Researcher: The target is ADP-ribosylation factor GTPase-activating protein 3, with this sequence: MCEPSKQDLVAVFKRLRAIPTNKLCFDCGAKNPSWASITYGVFLCIDCSGTHRSLGVHLSFIRSTELDSNWSWFQLRCMQVGGNANAFAFFHQHGCATNDTSAKYSSRTAQLYRDKIRSLAAQATRKHGTDLWIDACGAPPLSPQEKEEDFFASHSSTRVSF

The starting minibinder is: GRILRLIERKIQELIEAIKQGRDVRGIVEELKRLIQQANLSQSNKDILYSFLRQIESNSFTRSEKAFIAEELYIVFEAIAQ

A model of the two together, with the target as the first chain:
Amino acid sequence: MCEPSKQDLVAVFKRLRAIPTNKLCFDCGAKNPSWASITYGVFLCIDCSGTHRSLGVHLSFIRSTELDSNWSWFQLRCMQVGGNANAFAFFHQHGCATNDTSAKYSSRTAQLYRDKIRSLAAQATRKHGTDLWIDACGAPPLSPQEKEEDFFASHSSTRVSF
Amino acid sequence: GRILRLIERKIQELIEAIKQGRDVRGIVEELKRLIQQANLSQSNKDILYSFLRQIESNSFTRSEKAFIAEELYIVFEAIAQ
Repeated sequence: MCEPSKQDLVAVFKRLRAIPTNKLCFDCGAKNPSWASITYGVFLCIDCSGTHRSLGVHLSFIRSTELDSNWSWFQLRCMQVGGNANAFAFFHQHGCATNDTSAKYSSRTAQLYRDKIRSLAAQATRKHGTDLWIDACGAPPLSPQEKEEDFFASHSSTRVSF
Repeated sequence: GRILRLIERKIQELIEAIKQGRDVRGIVEELKRLIQQANLSQSNKDILYSFLRQIESNSFTRSEKAFIAEELYIVFEAIAQ
């Protein structure tokens, strides 16, 4: 009732997984990742999710997109405002210098991205409340208004663009 | 308002109690009462209640509950703006 229903979870993740970059594990590229780090809004395979669990929840908070049914709206917003493409672009732009998972997710770049995701997710939660925030055509989770305003008002797919 | 400041302080108390392994039942019940009284939309109240249910749940470790309580704080600050 107050939390997302199982039907809500299925609907949101079906929409998010339609995005090609989310079909590959953010860390290793394995196909069809079913785990998530809500800390970065990314999809991870089971093996990489296990590695993330060893980092500690302050560095990566792992949920199963298929096995966990007790998601909060905030946790869902983390995934909706994030996505593998946005995380990849951010880490690439800010110079992640290591392939070591512990060093990568302890880095200043990772800290900045954690803060960004938390801020965007909090704003999305405030804005959207308990609304599902999807539509049949693919609702944009976050508008490109933060990056650049689309002067034609073609907003339908571009917030936190896939 | 004054109710919103009480909620903020009680969330901070919740975070510390979880980190210290203290019983949070009284803090959670007081938070529920304060949230009910607050000048917030029912949708926003429901969002805050959902955090408290996760904290009461047996599905999370103490470290995870502390992190959830910190998320509650961040969301509350956004809603109360």

Where do they meet?

Modeller: The binder's third helix runs past the target's Cys2, Glu3, Phe74, Thr125 and Gly129. The following loop reaches the target's Phe61, Arg63 and Asn70, and the fourth helix lies along target residues Val57, Phe61, Phe74, Arg118, Ala122 and Arg126. All structures and binding effects here are computed predictions, not laboratory measurements.

Researcher: Each substitution is in the binder and is compared with the working design, the best so far. After Ser59 to Met, does it bind more or less avidly?

Modeller: Much less avidly, the predictions suggest. Ser59, in the loop, hydrogen bonds to the target's Asn70, and the variant has no reliable bound arrangement. Methionine lacks the hydroxyl and may be too long for the space. Serine stays.

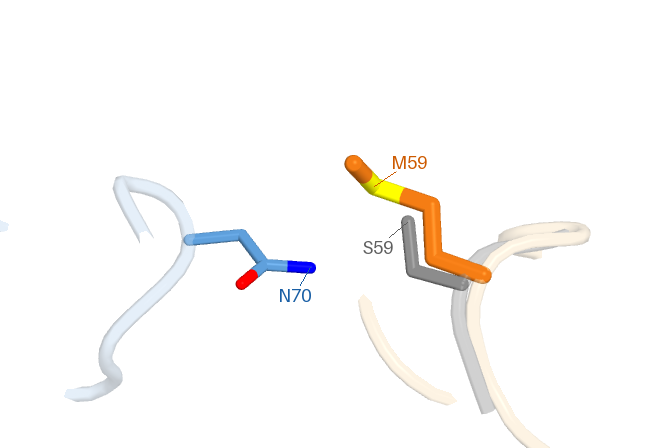
Ser59 to Met laid onto the earlier design's pose near target Asn70, with the old side chain gray, the new one orange and target residues blue. Here and below, any dashes link polar atoms that lie close in one sampled model; the description keeps to bonds found in a majority of the models.

Researcher: What affinity change is expected for Glu71 to Tyr?

Modeller: A large predicted decrease. Glu71, in the fourth helix, rests against the target's Phe74. With tyrosine the binder cannot be placed with confidence, perhaps because a rigid ring crowds a spot that accommodates a flexible chain. Glutamate stays.

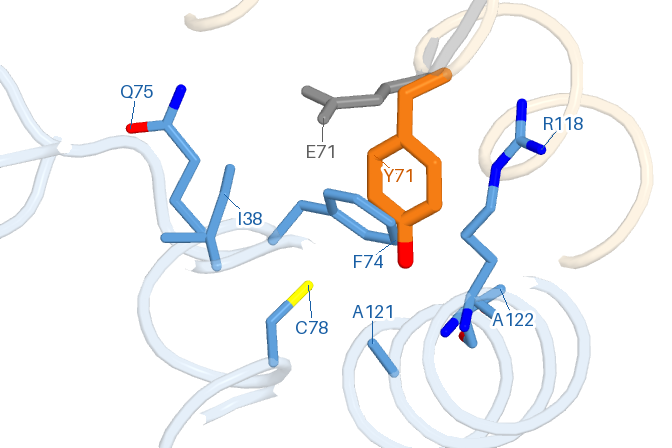
Glu71 to Tyr laid onto the earlier design's pose, with target residues including Phe74, Gln75 and Arg118.

Researcher: Does Asp46 to Asn lose or gain affinity relative to the working design?

Modeller: It gains a great deal of predicted affinity, and Asn46 is carried forward. Both side chains touch the target's Cys2 from the third helix, so the contacts do not explain the gain. Removing a negative charge near the target's Glu3 may ease repulsion.

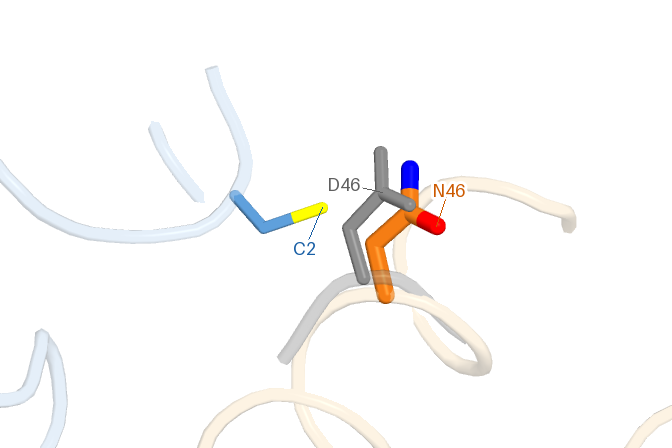
Asp46 to Asn beside target Cys2.

Researcher: Assess whether Asn44 to His together with Ile47 to Val is likely to gain or lose affinity.

Modeller: A large gain is predicted, and both join the working design. In the third helix, Asn44 has no lasting target contact, whereas histidine lies against the target's Arg126 and hydrogen bonds to its backbone. The smaller Val47 keeps isoleucine's contacts with the target's Thr125 and Gly129 and adds Trp73. The binder's Ser43 also gains hydrogen bonds to target Thr130, and its Tyr49 meets target Cys2. The helix seems better seated, though neither substitution can take the credit alone.

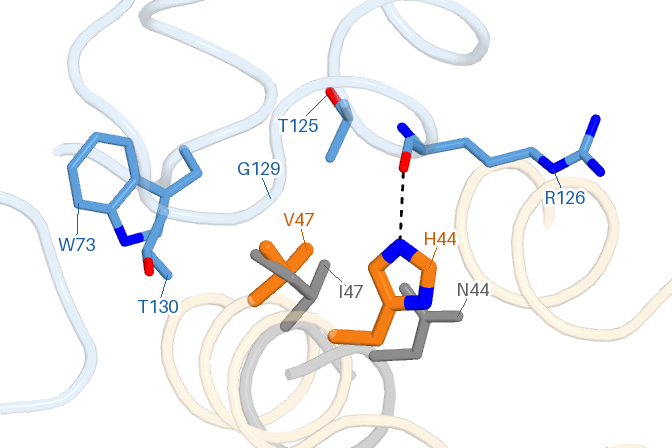
Asn44 to His and Ile47 to Val, with target Trp73, Thr125, Arg126, Gly129 and Thr130.

Researcher: Could Gln54 to His weaken the interaction?

Modeller: Unlikely; predicted binding stays similar. Gln54, in the third helix, touches the target's Ser72 and hydrogen bonds to its Gln75 and Asn70 backbone. Histidine trades the Gln75 bond for one to target Glu3 and keeps the rest, apparently an even exchange. Glutamine stays.

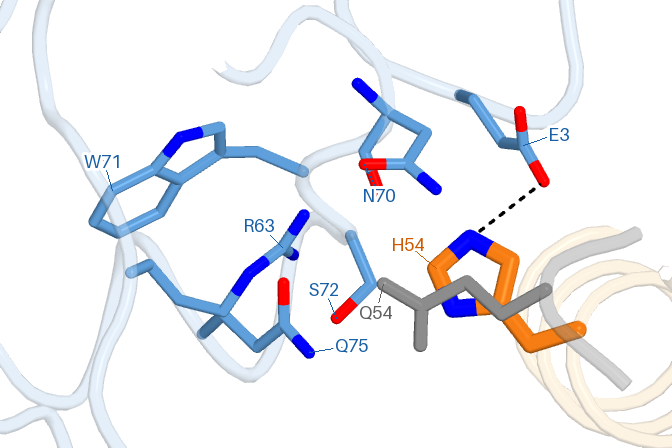
Gln54 to His, with target Glu3, Asn70, Ser72 and Gln75.

Researcher: After Phe60 to Lys, is binding more or less avid?

Modeller: Far less avid, as modelled. Phe60, in the loop, nestles against the target's Phe61, Arg63 and Asn70. Lysine gives up that packing and puts a positive charge near Arg63, and both probably hurt. The binder's Gln54 also loses its bond to target Asn70. Phenylalanine stays.

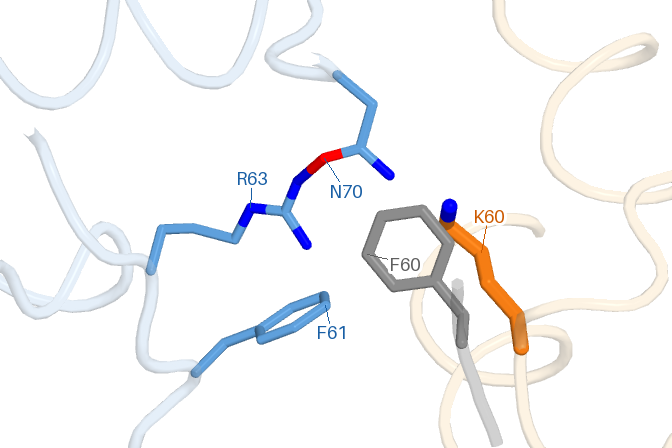
Phe60 to Lys, with target Phe61, Arg63 and Asn70.

Researcher: What is the expected affinity change for Val75 to Ser?

Modeller: None to speak of in the prediction. Val75, in the fourth helix, contacts the target's Phe74 and Thr125, which the smaller serine only grazes. That packing seems to contribute little, but with nothing gained, valine stays.

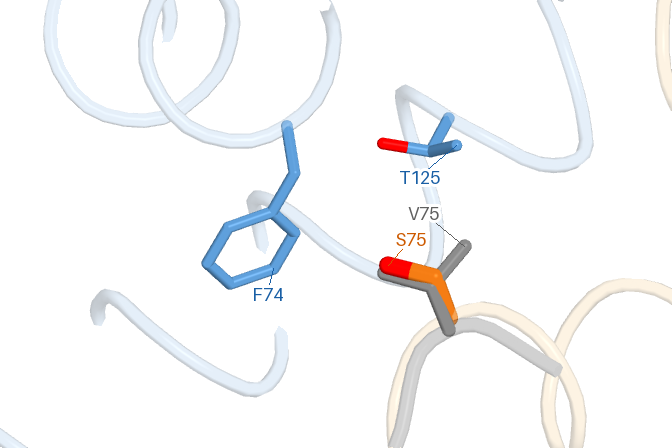
Val75 to Ser, with target Phe74 and Thr125.

Researcher: Does Val47 to His with Ala78 to Trp lose or gain affinity?

Modeller: It is predicted to lose heavily, with no dependable complex emerging. Val47 fits against the target's Trp73, Thr125 and Gly129, while Ala78, in the fourth helix, touches target Ala122 and bonds through the backbone to Arg126. Both replacements add bulky rings at close contacts, so crowding is plausible, but either could be responsible. Neither is kept.

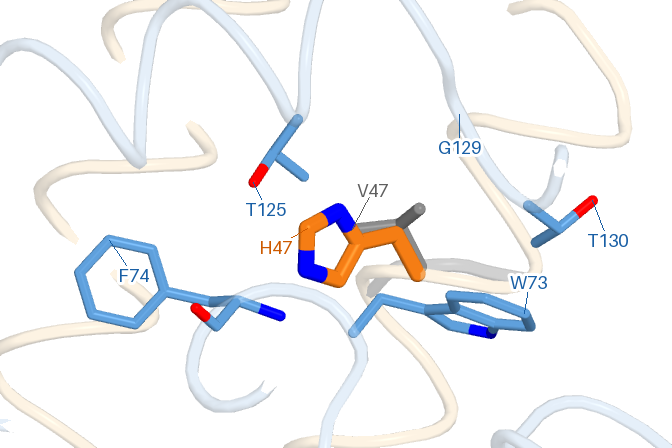
Val47 to His laid onto the earlier design's pose, with target Trp73, Thr125 and Gly129.

Researcher: Assess the likely effect of Ala78 to Ser with Ile79 to Leu.

Modeller: Predicted affinity holds about level. Ser78 loses alanine's contact with the target's Ala122 but retains the backbone hydrogen bond to target Arg126, and Leu79 leans on that arginine as isoleucine does. These near matches in size seem tolerated at the end of the fourth helix. The working design is unchanged.

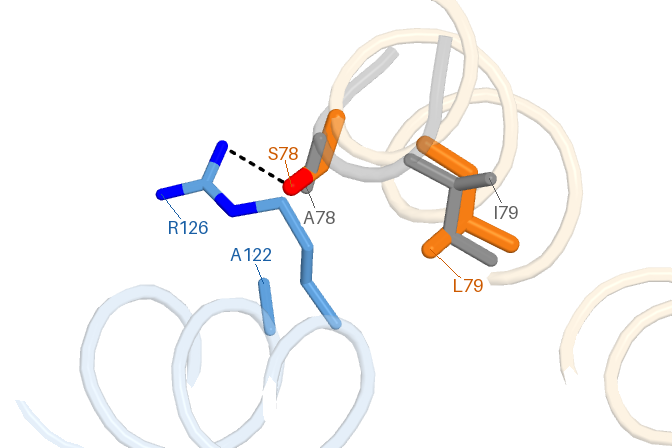
Ala78 to Ser and Ile79 to Leu, with target Ala122 and Arg126.

Researcher: Could Phe60 to Arg weaken the interaction?

Modeller: Yes, it is predicted to weaken it greatly. Arginine adds a hydrogen bond to the target's Asn70 backbone, but the binder's Gln54 loses its own. As with lysine, the ring's packing disappears and a like charge approaches target Arg63, which one hydrogen bond apparently cannot offset. Phenylalanine stays.

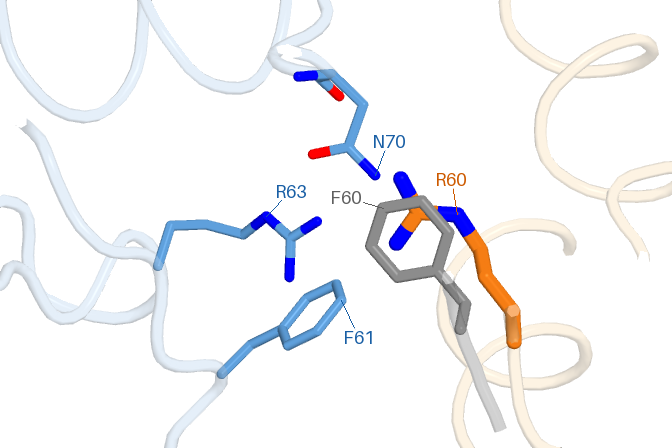
Phe60 to Arg, with target Phe61, Arg63 and Asn70.

Researcher: After Val75 to Gln, does the binder hold on more or less avidly?

Modeller: Less avidly, in the prediction. Glutamine keeps contact with the target's Phe74, reaches its Ala122 and hydrogen bonds to its Thr125. However, the binder's Arg53, Glu64 and Ile79 each lose a contact. Since little serine is tolerated, the trouble may be fitting a longer polar chain here. Valine stays.

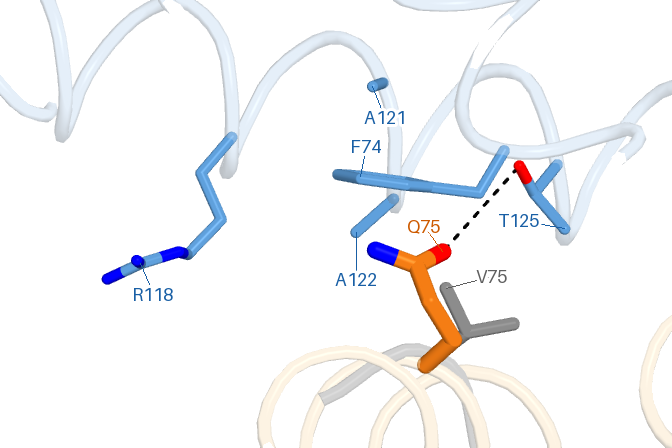
Val75 to Gln, with target Phe74, Ala122 and Thr125.

Researcher: What affinity change is expected for Phe60 to Tyr?

Modeller: Essentially none is predicted. Tyrosine preserves the packing against the target's Phe61 and Arg63, gives up contact with its Asn70, and hydrogen bonds to its Arg63 and Gln75. Set beside lysine and arginine, this suggests that an uncharged aromatic ring is what counts. Phenylalanine stays.

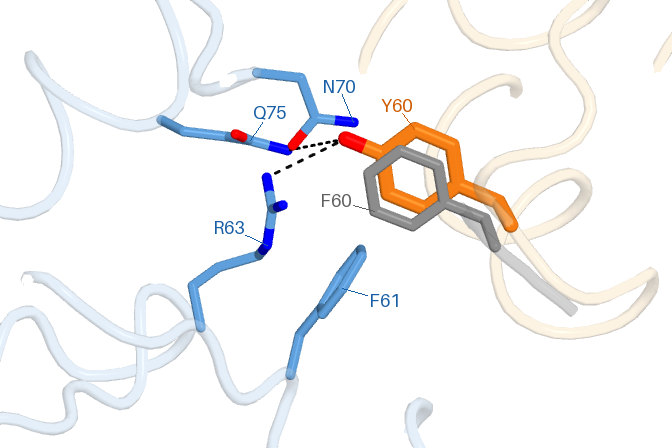
Phe60 to Tyr, with target Phe61, Arg63, Asn70 and Gln75.

Researcher: Does His44 to Asp lose or gain affinity?

Modeller: It loses much of its predicted affinity. Aspartate might seem a natural partner for the target's Arg126, yet it makes no persistent target contact, giving up histidine's packing and backbone hydrogen bond. The binder's Ser43, Val47 and Ser59 also lose contacts. Histidine's shape and reach seem more useful than an opposite charge, and it stays.

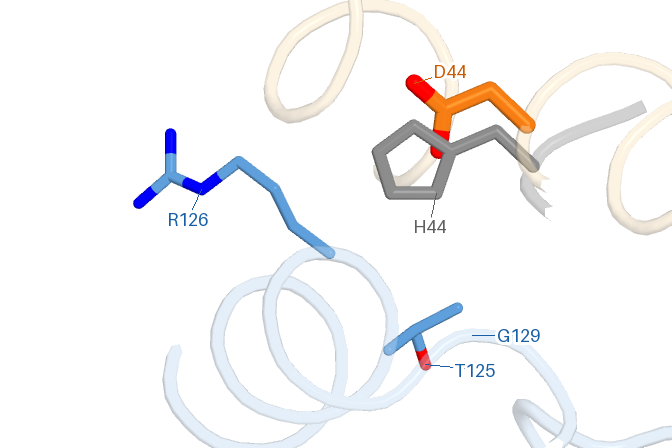
His44 to Asp, with target Thr125, Arg126 and Gly129.

Researcher: Assess whether Ser63 to Trp with Val75 to Leu is likely to gain or lose affinity.

Modeller: Likely neither, by the prediction. Position 63, in the fourth helix, only brushes the target's Val57 with either side chain. Leu75 keeps valine's contacts and adds target Ala122, and the binder's Glu70 gains a salt bridge to target Arg118. Contacts lost along the third helix may cancel these gains. Neither substitution is kept.

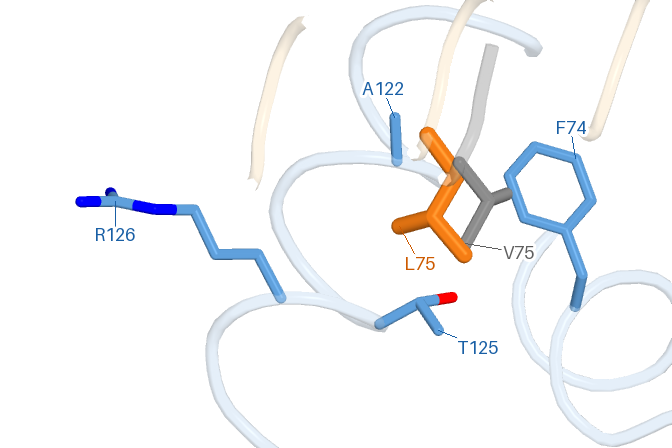
Val75 to Leu, with target Phe74, Ala122 and Thr125.

Researcher: Could Glu64 to Asp with Ile74 to Tyr weaken the interaction?

Modeller: Unlikely; the computed binding is similar. In the fourth helix, the shorter Asp64 keeps the target's Phe61 but lets go of its Val57. Tyr74 extends isoleucine's contact with target Arg118 to Ser119 and Ala122, while the binder's Val75 and Ala78 lose contacts nearby. Packing seems merely redistributed, and the working design stands.

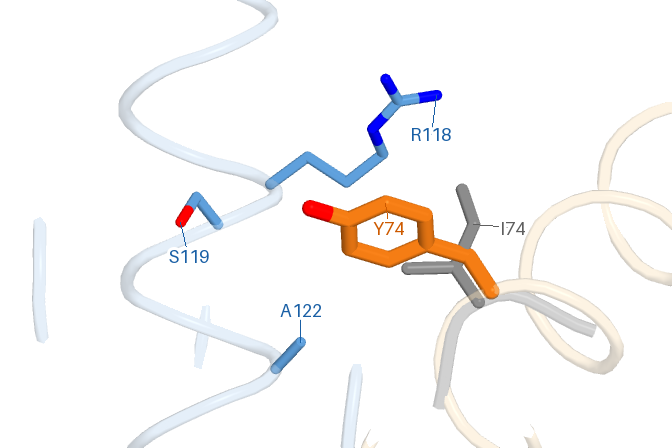
Ile74 to Tyr, with target Arg118, Ser119 and Ala122.

Researcher: After Phe51 to Asn and Arg53 to Lys, is binding more or less avid?

Modeller: More avid, according to the prediction, and both enter the working design. In the third helix, Phe51 presses against the target's Phe74, whereas asparagine only skims it and Ser72. Lys53 keeps arginine's salt bridge to target Glu3 and rests against that residue instead of Cys2. The binder's Glu71 gains a hydrogen bond to target Gln75. Removing the ring may let neighbouring side chains settle, but the contacts explain the gain only partly, and the two effects cannot be separated.

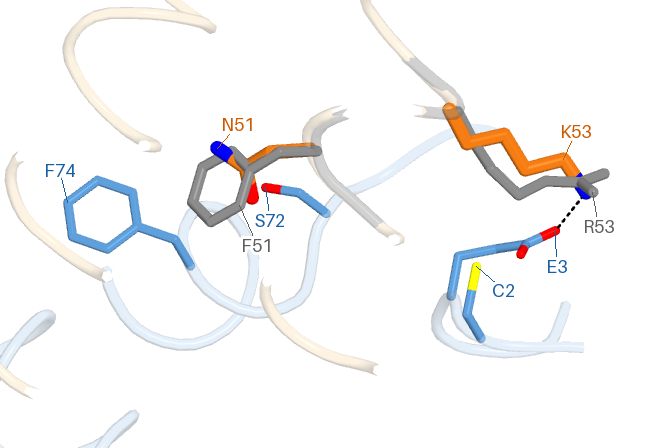
Phe51 to Asn and Arg53 to Lys, with target Cys2, Glu3, Ser72 and Phe74.

Researcher: What is the expected affinity change for Gln54 to Met?

Modeller: No appreciable change is predicted. Methionine loses the hydrogen bonds to the target's Asn70 and Gln75 but lies against its Ser72 and Gln75. As histidine is also tolerated, filling this space may matter more than any particular bond. Glutamine stays.

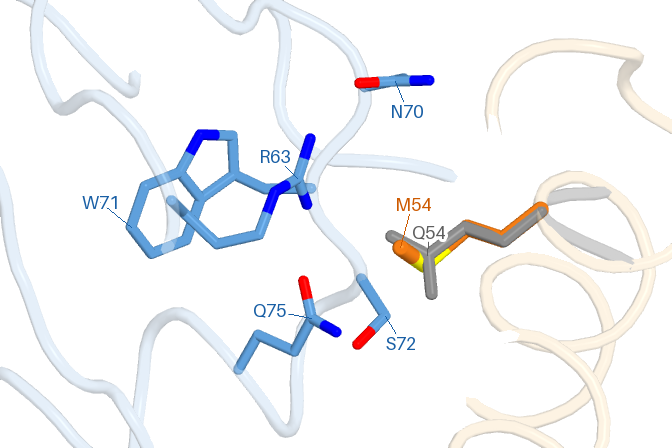
Gln54 to Met, with target Asn70, Ser72 and Gln75.

Researcher: Which design is best overall?

Modeller: The one carrying Asn44 to His, Asp46 to Asn, Ile47 to Val, Phe51 to Asn and Arg53 to Lys. It is predicted to bind far better than the start, with a confidently modelled interface. Its sequence is: GRILRLIERKIQELIEAIKQGRDVRGIVEELKRLIQQANLSQSHKNVLYSNLKQIESNSFTRSEKAFIAEELYIVFEAIAQ

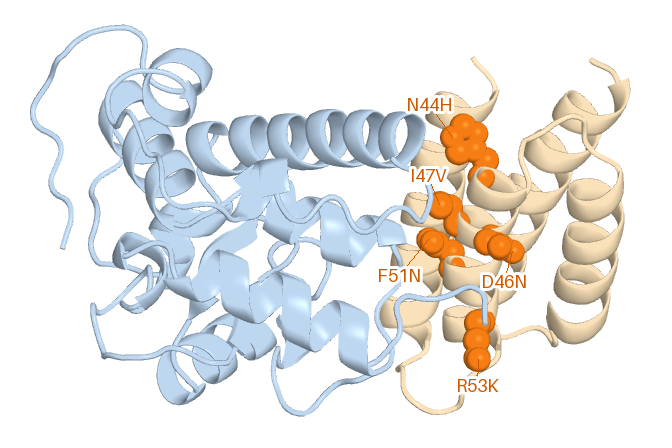
The final complex, with the target pale blue, the binder pale orange and side chains that differ from the start as orange spheres.

Researcher: What does this target want from a binder?

Modeller: In the third helix, the predictions favor histidine at 44 against the target's Arg126, and neutral asparagine at 46 beside its Cys2. They also favor, though only as part of paired substitutions, compact valine at 47, asparagine at 51, and lysine at 53 facing the target's Glu3.

In the loop, they favor serine at 59 for the target's Asn70, and phenylalanine or tyrosine at 60 against its Phe61 and Arg63. In the fourth helix, they favor keeping glutamate at 71 by the target's Phe74, and probably a small residue at 78. Binder positions 54, 63, 64, 74 and 79 look more forgiving, and 75 accepts serine, valine or leucine.

They disfavor aspartate at binder positions 44 and 46, methionine at 59, positive charge at 60, tyrosine at 71, glutamine at 75, and bulky rings at 47 and 78 together. Extra contacts alone do not reliably improve predicted binding, so a new side chain should be judged by what it displaces as well as what it adds.